The starting design is a nanobody modelled against a CDI immunity protein domain-containing protein from Myxococcaceae, with its three CDR loops resting on a largely helical surface. Structures and binding effects here all come from computation, not experiment.

The target sequence is MPRLSLVSDRDRLFPVQAFFNAINASEFVDTYRNLLNGIGYGFEGILSCEFPGSLDPWEERFDGVRFSIYEEEVIVDYSVFVRFALTWAQAHVKAWPEDKAELEAILKDLPGYLGL

The nanobody starts as DVQLVESGGGLVQPGGSLRLSCAASGRTFIILSMGWFRQAPGKAREFVVAISWDGSTKDAVSLEGRFTISRDNAKNTVYLQINSLRPEDTAVYYCASSLSLDDDDLSIPENYDYWGQGTLVTVSS

Predicted starting complex, target first:
């Protein structure tokens, strides 16, 4: 079960919650490997998670991680992104313990671009 | 990958207070759970207090709330505030870090990946 936001900006963070909630269990580890390496991901143009490095040259630049659902979007800083990623990873491991070691390895090797 | 360095130990009188610091190196501090353990001579390592990456805390019930942990993510540092010191608090205090996605018990030393060298706290008798 996805959890409500860990931060006080609840309504503003709906696109973040929706995105993580949409990740299928069978694709969870592969999706996390991409996201935590700064590779954006999207669901049929409805939901997306985008990083500044994945923008086309004509797109407006931003700092952080952009989540969108239809016309609604939010840009969060990397600390918020990581907190959501850890929350859903913990929930996933409760249901799928066999993925624990690989997810922990992915999280321990965070790329420096996250500024953490 | 993570180096942990404790500081702030020393000699104190019973009833005194002391604040220990644990400075962490590496870029992963914000996602780590941190714990404090202690070991008196000839005794097993004992859980004192822990703080998760999300800020939630757990302490050893037997220590009656005399030990408080806090973290400063901007400084990559965790602190241990020790109040009402007793002679039985004499021990080497260790800082440890863990990245675990389980609901693992943070009171268990085997759930921690990296350990500091320890800092000695001596409470005069």

Numbering is sequential along each chain, with no antibody scheme. The binder's Ile31 (CDR1) and Trp53 (CDR2) meet target Leu86, while Leu99 and Leu101 (CDR3) lie against target Glu104 and Leu107. Binder Asp102, Asp103 and Asp104 pair with target lysines. Each mutant is compared with the parent sequence, the best design so far, and its substitutions are kept only if it improves on that parent.

Does p.Ile31Pro make the nanobody a weaker binder? Yes, it is predicted to be weaker. Ile31 rests on target Leu86 and Leu107, whereas the mutant has no reliable pose. Proline may reach these leucines poorly or distort CDR1.

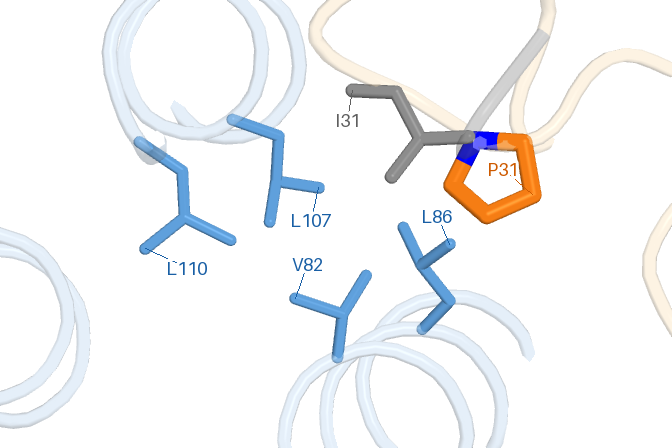
The p.Ile31Pro site near target Leu86 and Leu107, with the old side chain gray, the new one orange and target residues blue. Each close-up shows one of several predicted models, with close polar atoms joined by dashes; the discussion ignores those that don't recur across predictions.

Is it true that p.Arg27Pro + p.Asp54Gln + p.Leu101Phe would impair recognition? True, predicted recognition is badly impaired. In the parent, Arg27 touches target Gly112, Asp54 grazes target Arg83, and Leu101 nestles among target Ala89, Val93, Leu103 and Leu107. Phenylalanine might crowd that site, but with no trustworthy pose, the blame cannot be assigned.

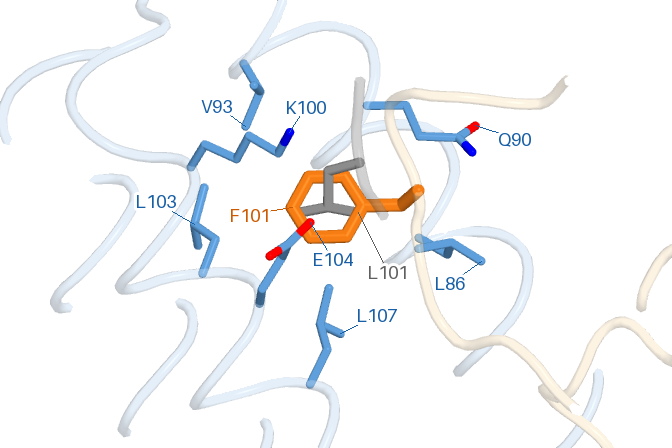
The p.Leu101Phe substitution with target Val93, Leu103 and Leu107.

If we make p.Ile31Trp + p.Leu99Phe, do we lose affinity? No, we are predicted to gain it. Trp31 keeps the isoleucine's partners and adds target Leu36, Val82 and Leu110. Phe99 keeps target Glu104, Leu107 and Lys108 and adds Leu86, while binder Ser100 gains a hydrogen bond to target Glu104. The larger rings probably cover the hydrophobic surface more fully, though their contributions cannot be separated. Both enter the parent sequence.

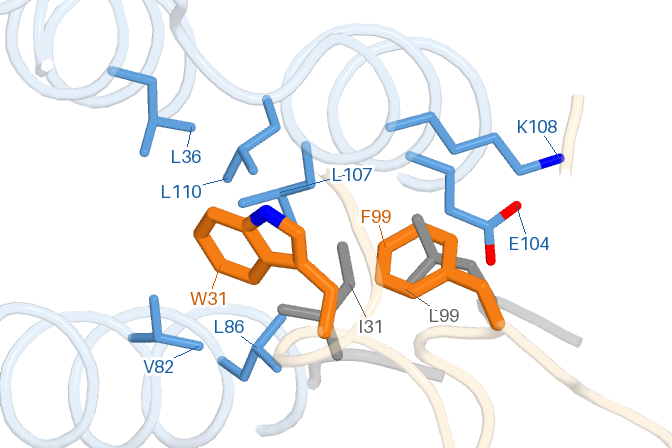
The p.Ile31Trp + p.Leu99Phe pair with target Val82, Leu86, Leu107 and Leu110.

Would the nanobody bind better or worse after p.Ser100Leu? Worse, by prediction. Leucine trades the serine's hydrogen bond to target Glu104 for packing against target Ala89, Gln90, Glu104 and Leu107. The pose shifts, and binder Leu101 loses target Ala89 and Val93, so the added bulk seems to displace a well-seated neighbor.

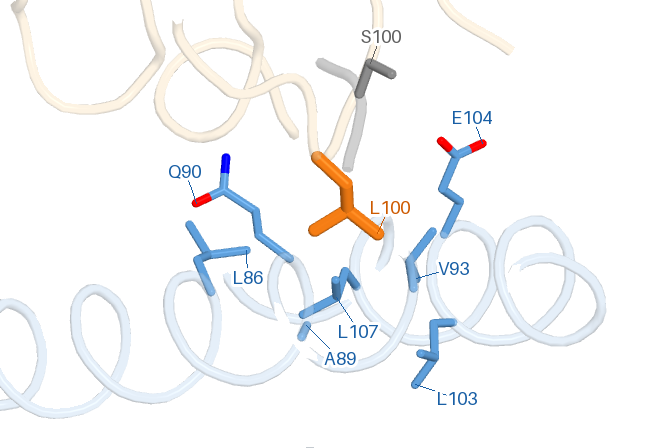
The p.Ser100Leu substitution with target Ala89, Gln90, Glu104 and Leu107.

If p.Thr28Tyr went into CDR1, would the complex be more or less stable? Less stable, as modelled. Thr28 only brushes target Lys108 and Leu110, while tyrosine lies against target Pro111 and Leu116. However, binder Phe99 loses target Leu86 and Glu104, so the gain at the edge may come at the center's expense.

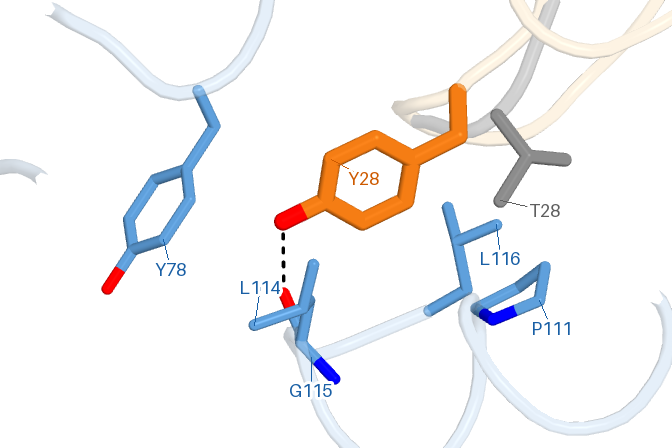
The p.Thr28Tyr substitution near target Pro111 and Leu116, with the old binder laid onto the new pose.

Does the p.Arg27Tyr + p.Asp54Val + p.Asp102Trp mutant hold onto the target as well as before? No, its predicted hold is far weaker, and its placement is uncertain. Arg27 touches target Leu116 in the parent, Asp54 hardly reaches the target, and Asp102 forms a salt bridge with target Lys100. Tryptophan cannot supply that charge pairing, which is one possible cause.

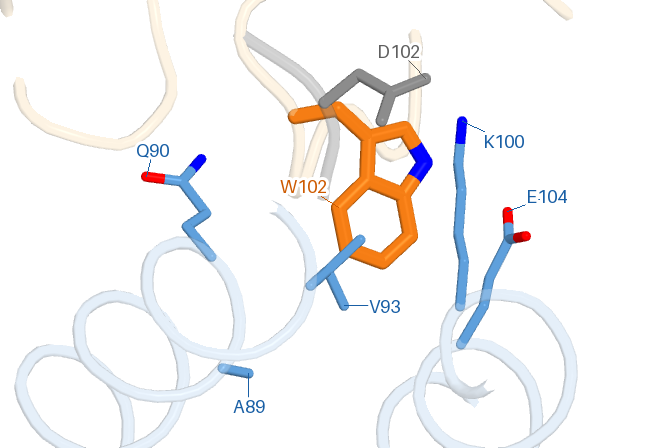
The p.Asp102Trp substitution with target Val93, Lys100 and Glu104.

Does p.Leu101Gly + p.Asp103Ala weaken binding? Yes, predicted binding is much weaker, with no dependable pose. Asp103 only skims target Lys94, but Leu101 occupies a hydrophobic site and hydrogen-bonds through its backbone to target Glu104. Glycine would leave the site empty and loosen the loop, making it the likelier culprit.

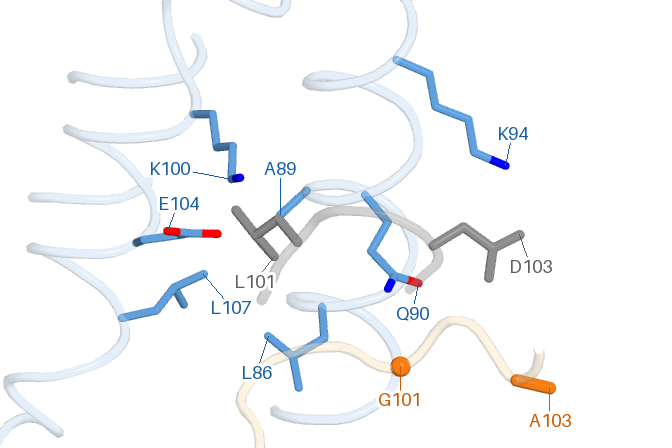
The p.Leu101Gly + p.Asp103Ala pair near target Ala89, Lys94 and Glu104, with the mutant laid onto the earlier pose.

Suppose someone claims that p.Ile108Gly would impair recognition. Are they right? No, recognition is predicted to improve. Neither residue at this CDR3 position makes lasting target contact. Elsewhere, binder Ile30 and Trp31 gain target Tyr78, and Trp31 also reaches target Phe81, although Phe99 loses some packing and Asp102 its salt bridge. The effect looks indirect, perhaps through loop flexibility. Gly108 joins the parent sequence.

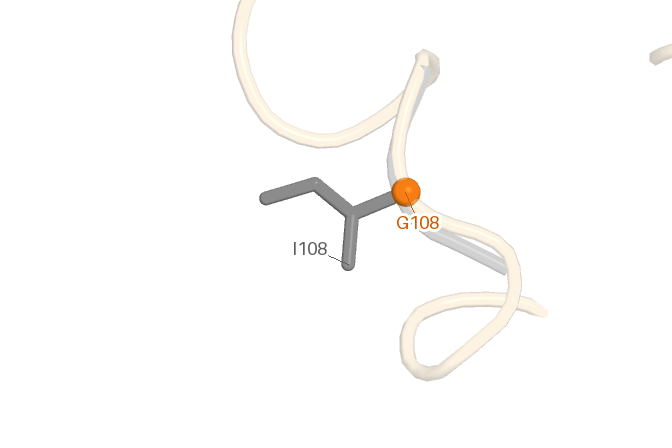
The p.Ile108Gly substitution, with the old binder laid onto the new pose and no target residue close enough to draw.

Would p.Trp31Gly + p.Ser100Asn + p.Asp103Leu cost us affinity? Yes, computed affinity falls steeply, and no credible pose emerges. The parent's Trp31 sits among target Tyr78, Phe81, Val82 and Leu86, while Ser100 and Asp103 hydrogen-bond to target Glu104 and Gln90, respectively. Removing the ring probably hurts, but the polar changes may too.

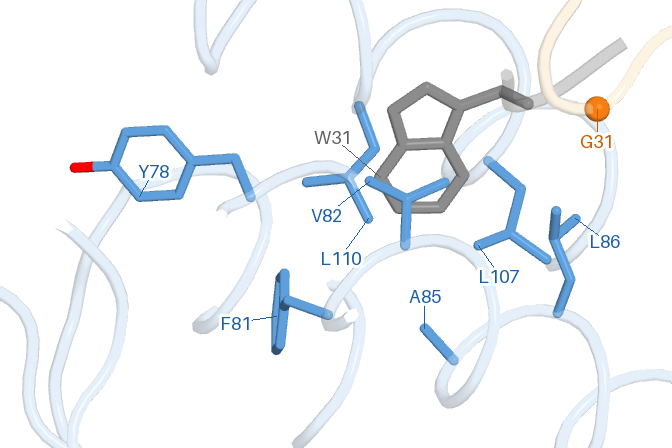
The p.Trp31Gly substitution with target Tyr78, Phe81, Val82 and Leu86.

Is binding better or worse after p.Trp31Ile + p.Leu101Phe + p.Leu106Tyr? Much worse, the prediction says, with no settled pose. Isoleucine cannot match the tryptophan's reach or its hydrogen bond to target Tyr78, and phenylalanine may fit the Leu101 site poorly. Leu106, in CDR3, has no regular target partner to lose.

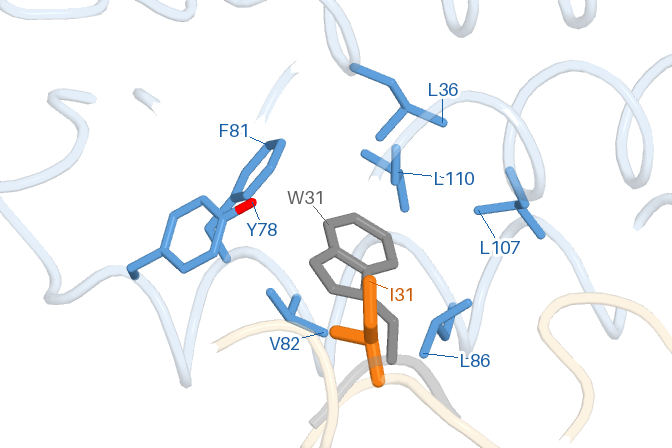
The p.Trp31Ile substitution near target Tyr78, Phe81 and Leu86, with the mutant laid onto the earlier pose.

With p.Ile30Asp + p.Ser33Ala + p.Ser98Leu, would the complex be more or less stable? More stable, as computed. Position 30 gives up its packing on target Tyr78, Ser79 and Val82, while positions 33 (CDR1) and 98 (CDR3) make no persistent contact before or after. The pose shifts: binder Trp31 leaves target Leu36 and Tyr78 for Arg83 and Pro111, and binder Trp53 gains a hydrogen bond to target Gln90. This reseating may explain the gain, but no single substitution can be credited. All three are carried forward.

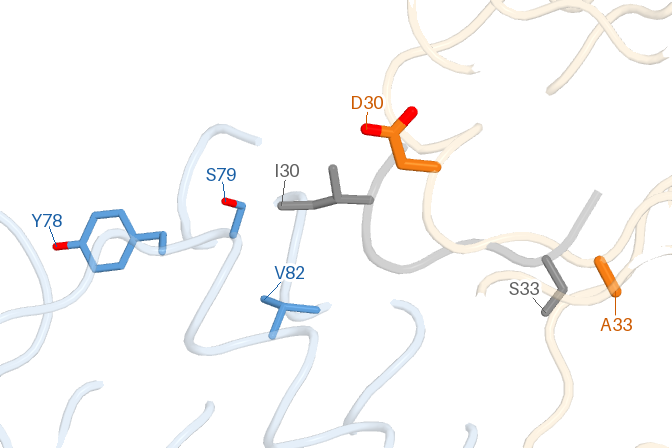
The p.Ile30Asp and p.Ser33Ala substitutions with target Tyr78, Ser79 and Val82.

Does the p.Asp103Glu + p.Asp113Asn mutant grip as well as before? Yes, it is expected to hold about as well. These CDR3 aspartates only graze target Gln90 and Lys108, respectively, and their replacements find no stable partner. Little seems to depend on them, and the parent sequence stays.

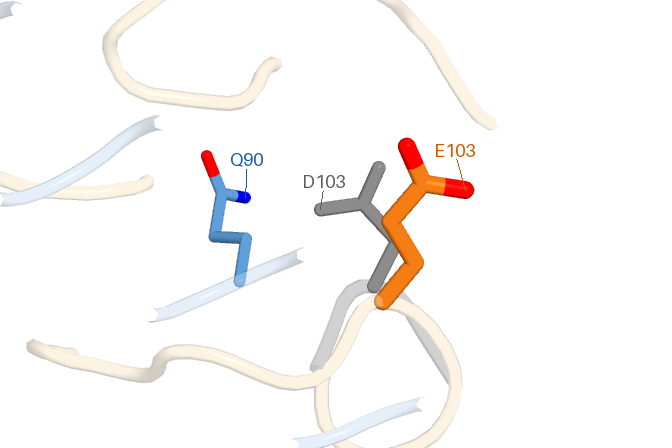
The p.Asp103Glu substitution beside target Gln90.

Does p.Arg27Leu + p.Asp102Asn + p.Asp113Asn make for a weaker binder? Yes, a far weaker one in the model. Leu27 loses the arginine's hydrogen bond to the backbone of target Gly115. Asn102 still touches target Lys100 but cannot form the salt bridge, and binder Trp53 loses its hydrogen bond to target Gln90. Since Asn113 was tolerated in the previous mutant, suspicion falls on the other two.

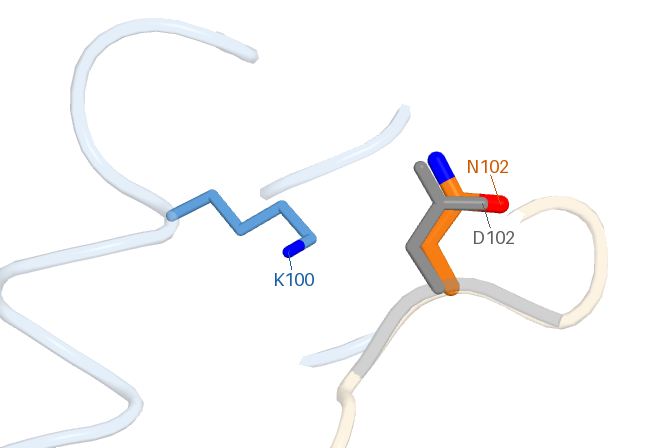
The p.Asp102Asn substitution beside target Lys100.

Is it fair to say that p.Ser100Asp would impair recognition? It is, as predicted recognition suffers severely. Aspartate gains a salt bridge with target Lys100, but replaces the hydrogen bond to target Glu104 with a close approach of negative charges. Binder Trp53 also loses its bond to target Gln90. Together with the leucine result, this suggests the position suits a small, neutral hydrogen-bond donor.

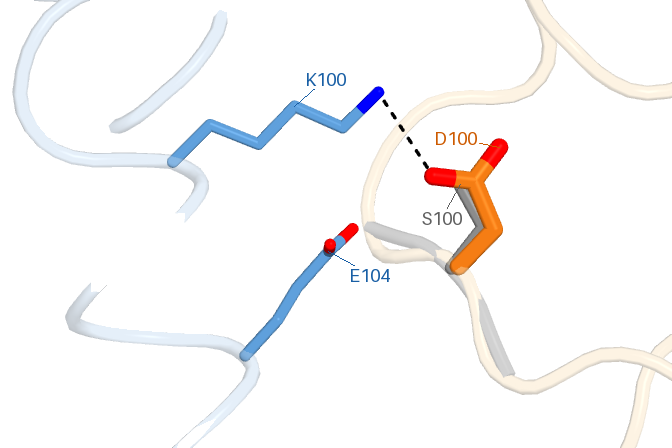
The p.Ser100Asp substitution with target Lys100 and Glu104.

If we make p.Trp31Ile + p.Ser100Asp + p.Leu101Phe, do we lose affinity? Yes, predicted affinity drops sharply, and the pose is unresolved. These substitutions alter the ring lying on target Val82 and Pro111, the serine bonded to target Glu104, and the leucine beside target Val93. Asp100 is very damaging alone, so this says little about the others.

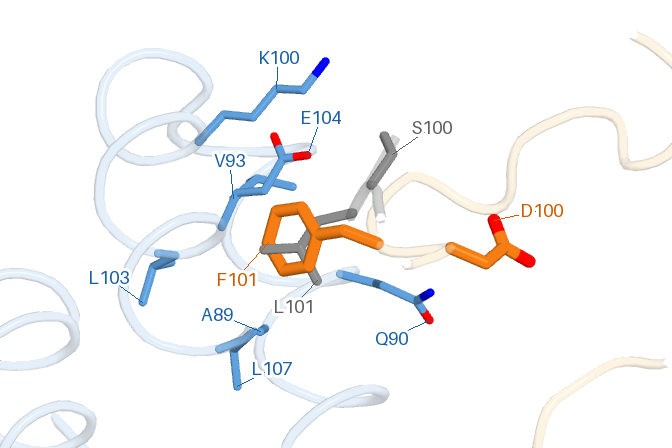
The p.Leu101Phe and p.Ser100Asp substitutions with target Val93, Lys100, Glu104 and Leu107.

Would the nanobody bind better or worse after p.Asp102Tyr + p.Asp113Gly? Far worse, according to the model. Tyr102 abandons the salt bridge with target Lys100 to lie on target Gln90, Val93 and Lys94, and Gly113 loses a marginal contact. Binder Trp31, Trp53 and Phe99 all give up interactions too. The new packing apparently cannot make up for these losses.

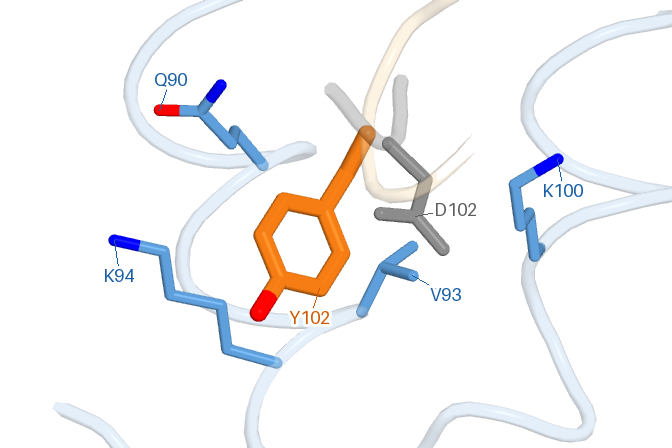
The p.Asp102Tyr substitution with target Gln90, Val93, Lys94 and Lys100.

If p.Arg27Leu went in alone, would the complex be more or less stable? Less stable, by prediction. Leucine cannot hydrogen-bond to the backbone of target Gly115 and merely brushes target Leu116, while binder Trp53 again loses its bond to target Gln90. The loss is milder than when Asn102 and Asn113 came along, which suggests that the charge of Asp102 matters as well.

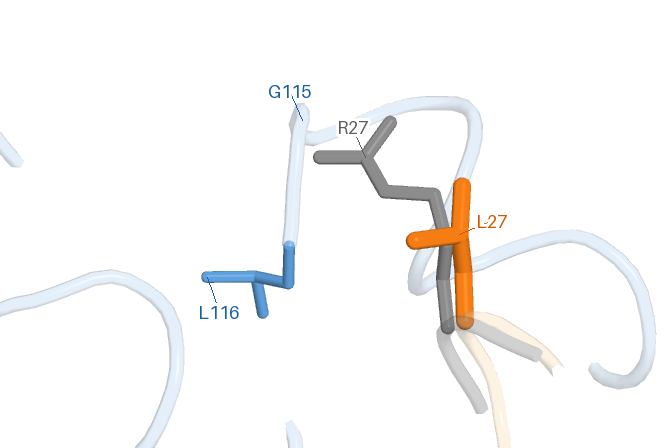
The p.Arg27Leu substitution with target Gly115 and Leu116.

Does the p.Trp31Ile + p.Ser100Asp mutant hold on as well as before? No, it is predicted to hold on far less well. Ile31 touches only target Leu86, whereas tryptophan spans target Ser79, Val82, Arg83, Pro111 and Leu116. Asp100 again pairs with target Lys100 while crowding the like charge of Glu104. That substitution could account for the drop by itself, so the isoleucine's share is unclear.

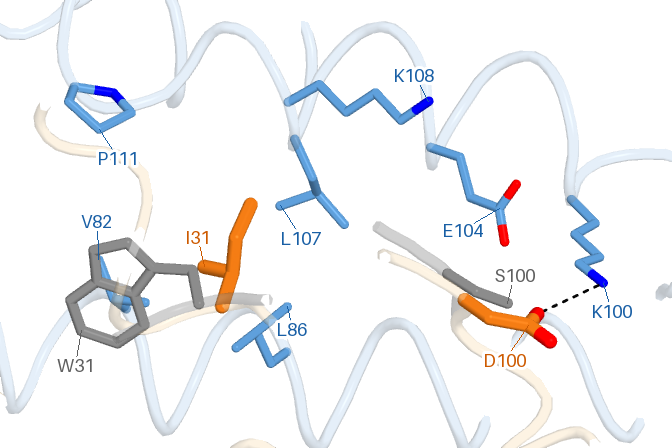
The p.Trp31Ile + p.Ser100Asp pair with target Val82, Leu86, Lys100 and Glu104.

The best design overall carries p.Ile30Asp + p.Ile31Trp + p.Ser33Ala + p.Ser98Leu + p.Leu99Phe + p.Ile108Gly. It is predicted to bind far better than the start, with a confidently modelled interface.

Its sequence is DVQLVESGGGLVQPGGSLRLSCAASGRTFDWLAMGWFRQAPGKAREFVVAISWDGSTKDAVSLEGRFTISRDNAKNTVYLQINSLRPEDTAVYYCASLFSLDDDDLSGPENYDYWGQGTLVTVSS

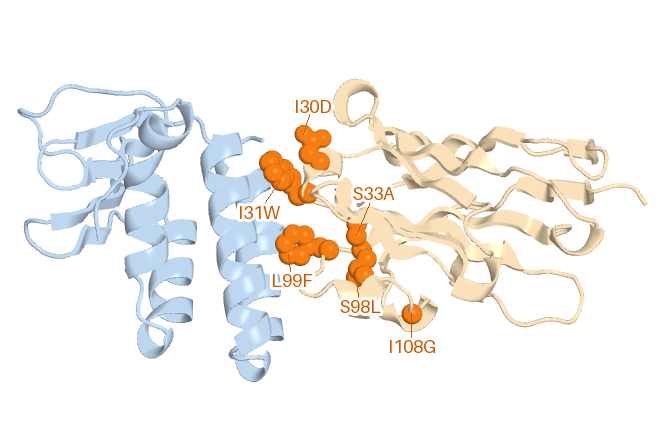
The whole final complex, with the target pale blue, the binder pale orange and the side chains that differ from the start as orange spheres.

For this target, the predictions favor broad hydrophobic coverage of the helices. The binder's Trp31 lies over target Val82, Arg83 and Pro111, Trp53 meets target Leu86 and Gln90, and Phe99 bridges target Leu86 and Leu107. Leu101 fits among target Ala89, Val93, Leu103 and Leu107. Every mutant that replaces Trp31 or Leu101 fares far worse, though always with other substitutions present.

Around this core, the predictions favor matched polar partners on the binder: arginine at 27 for the backbone of target Gly115, serine at 100 for target Glu104, and probably a negative charge at 102 for target Lys100. Positions with no direct contact, such as binder 108, can also matter. The predictions count against proline at 31, tyrosine at 28, bulk or negative charge at 100, and new contacts that unseat the core.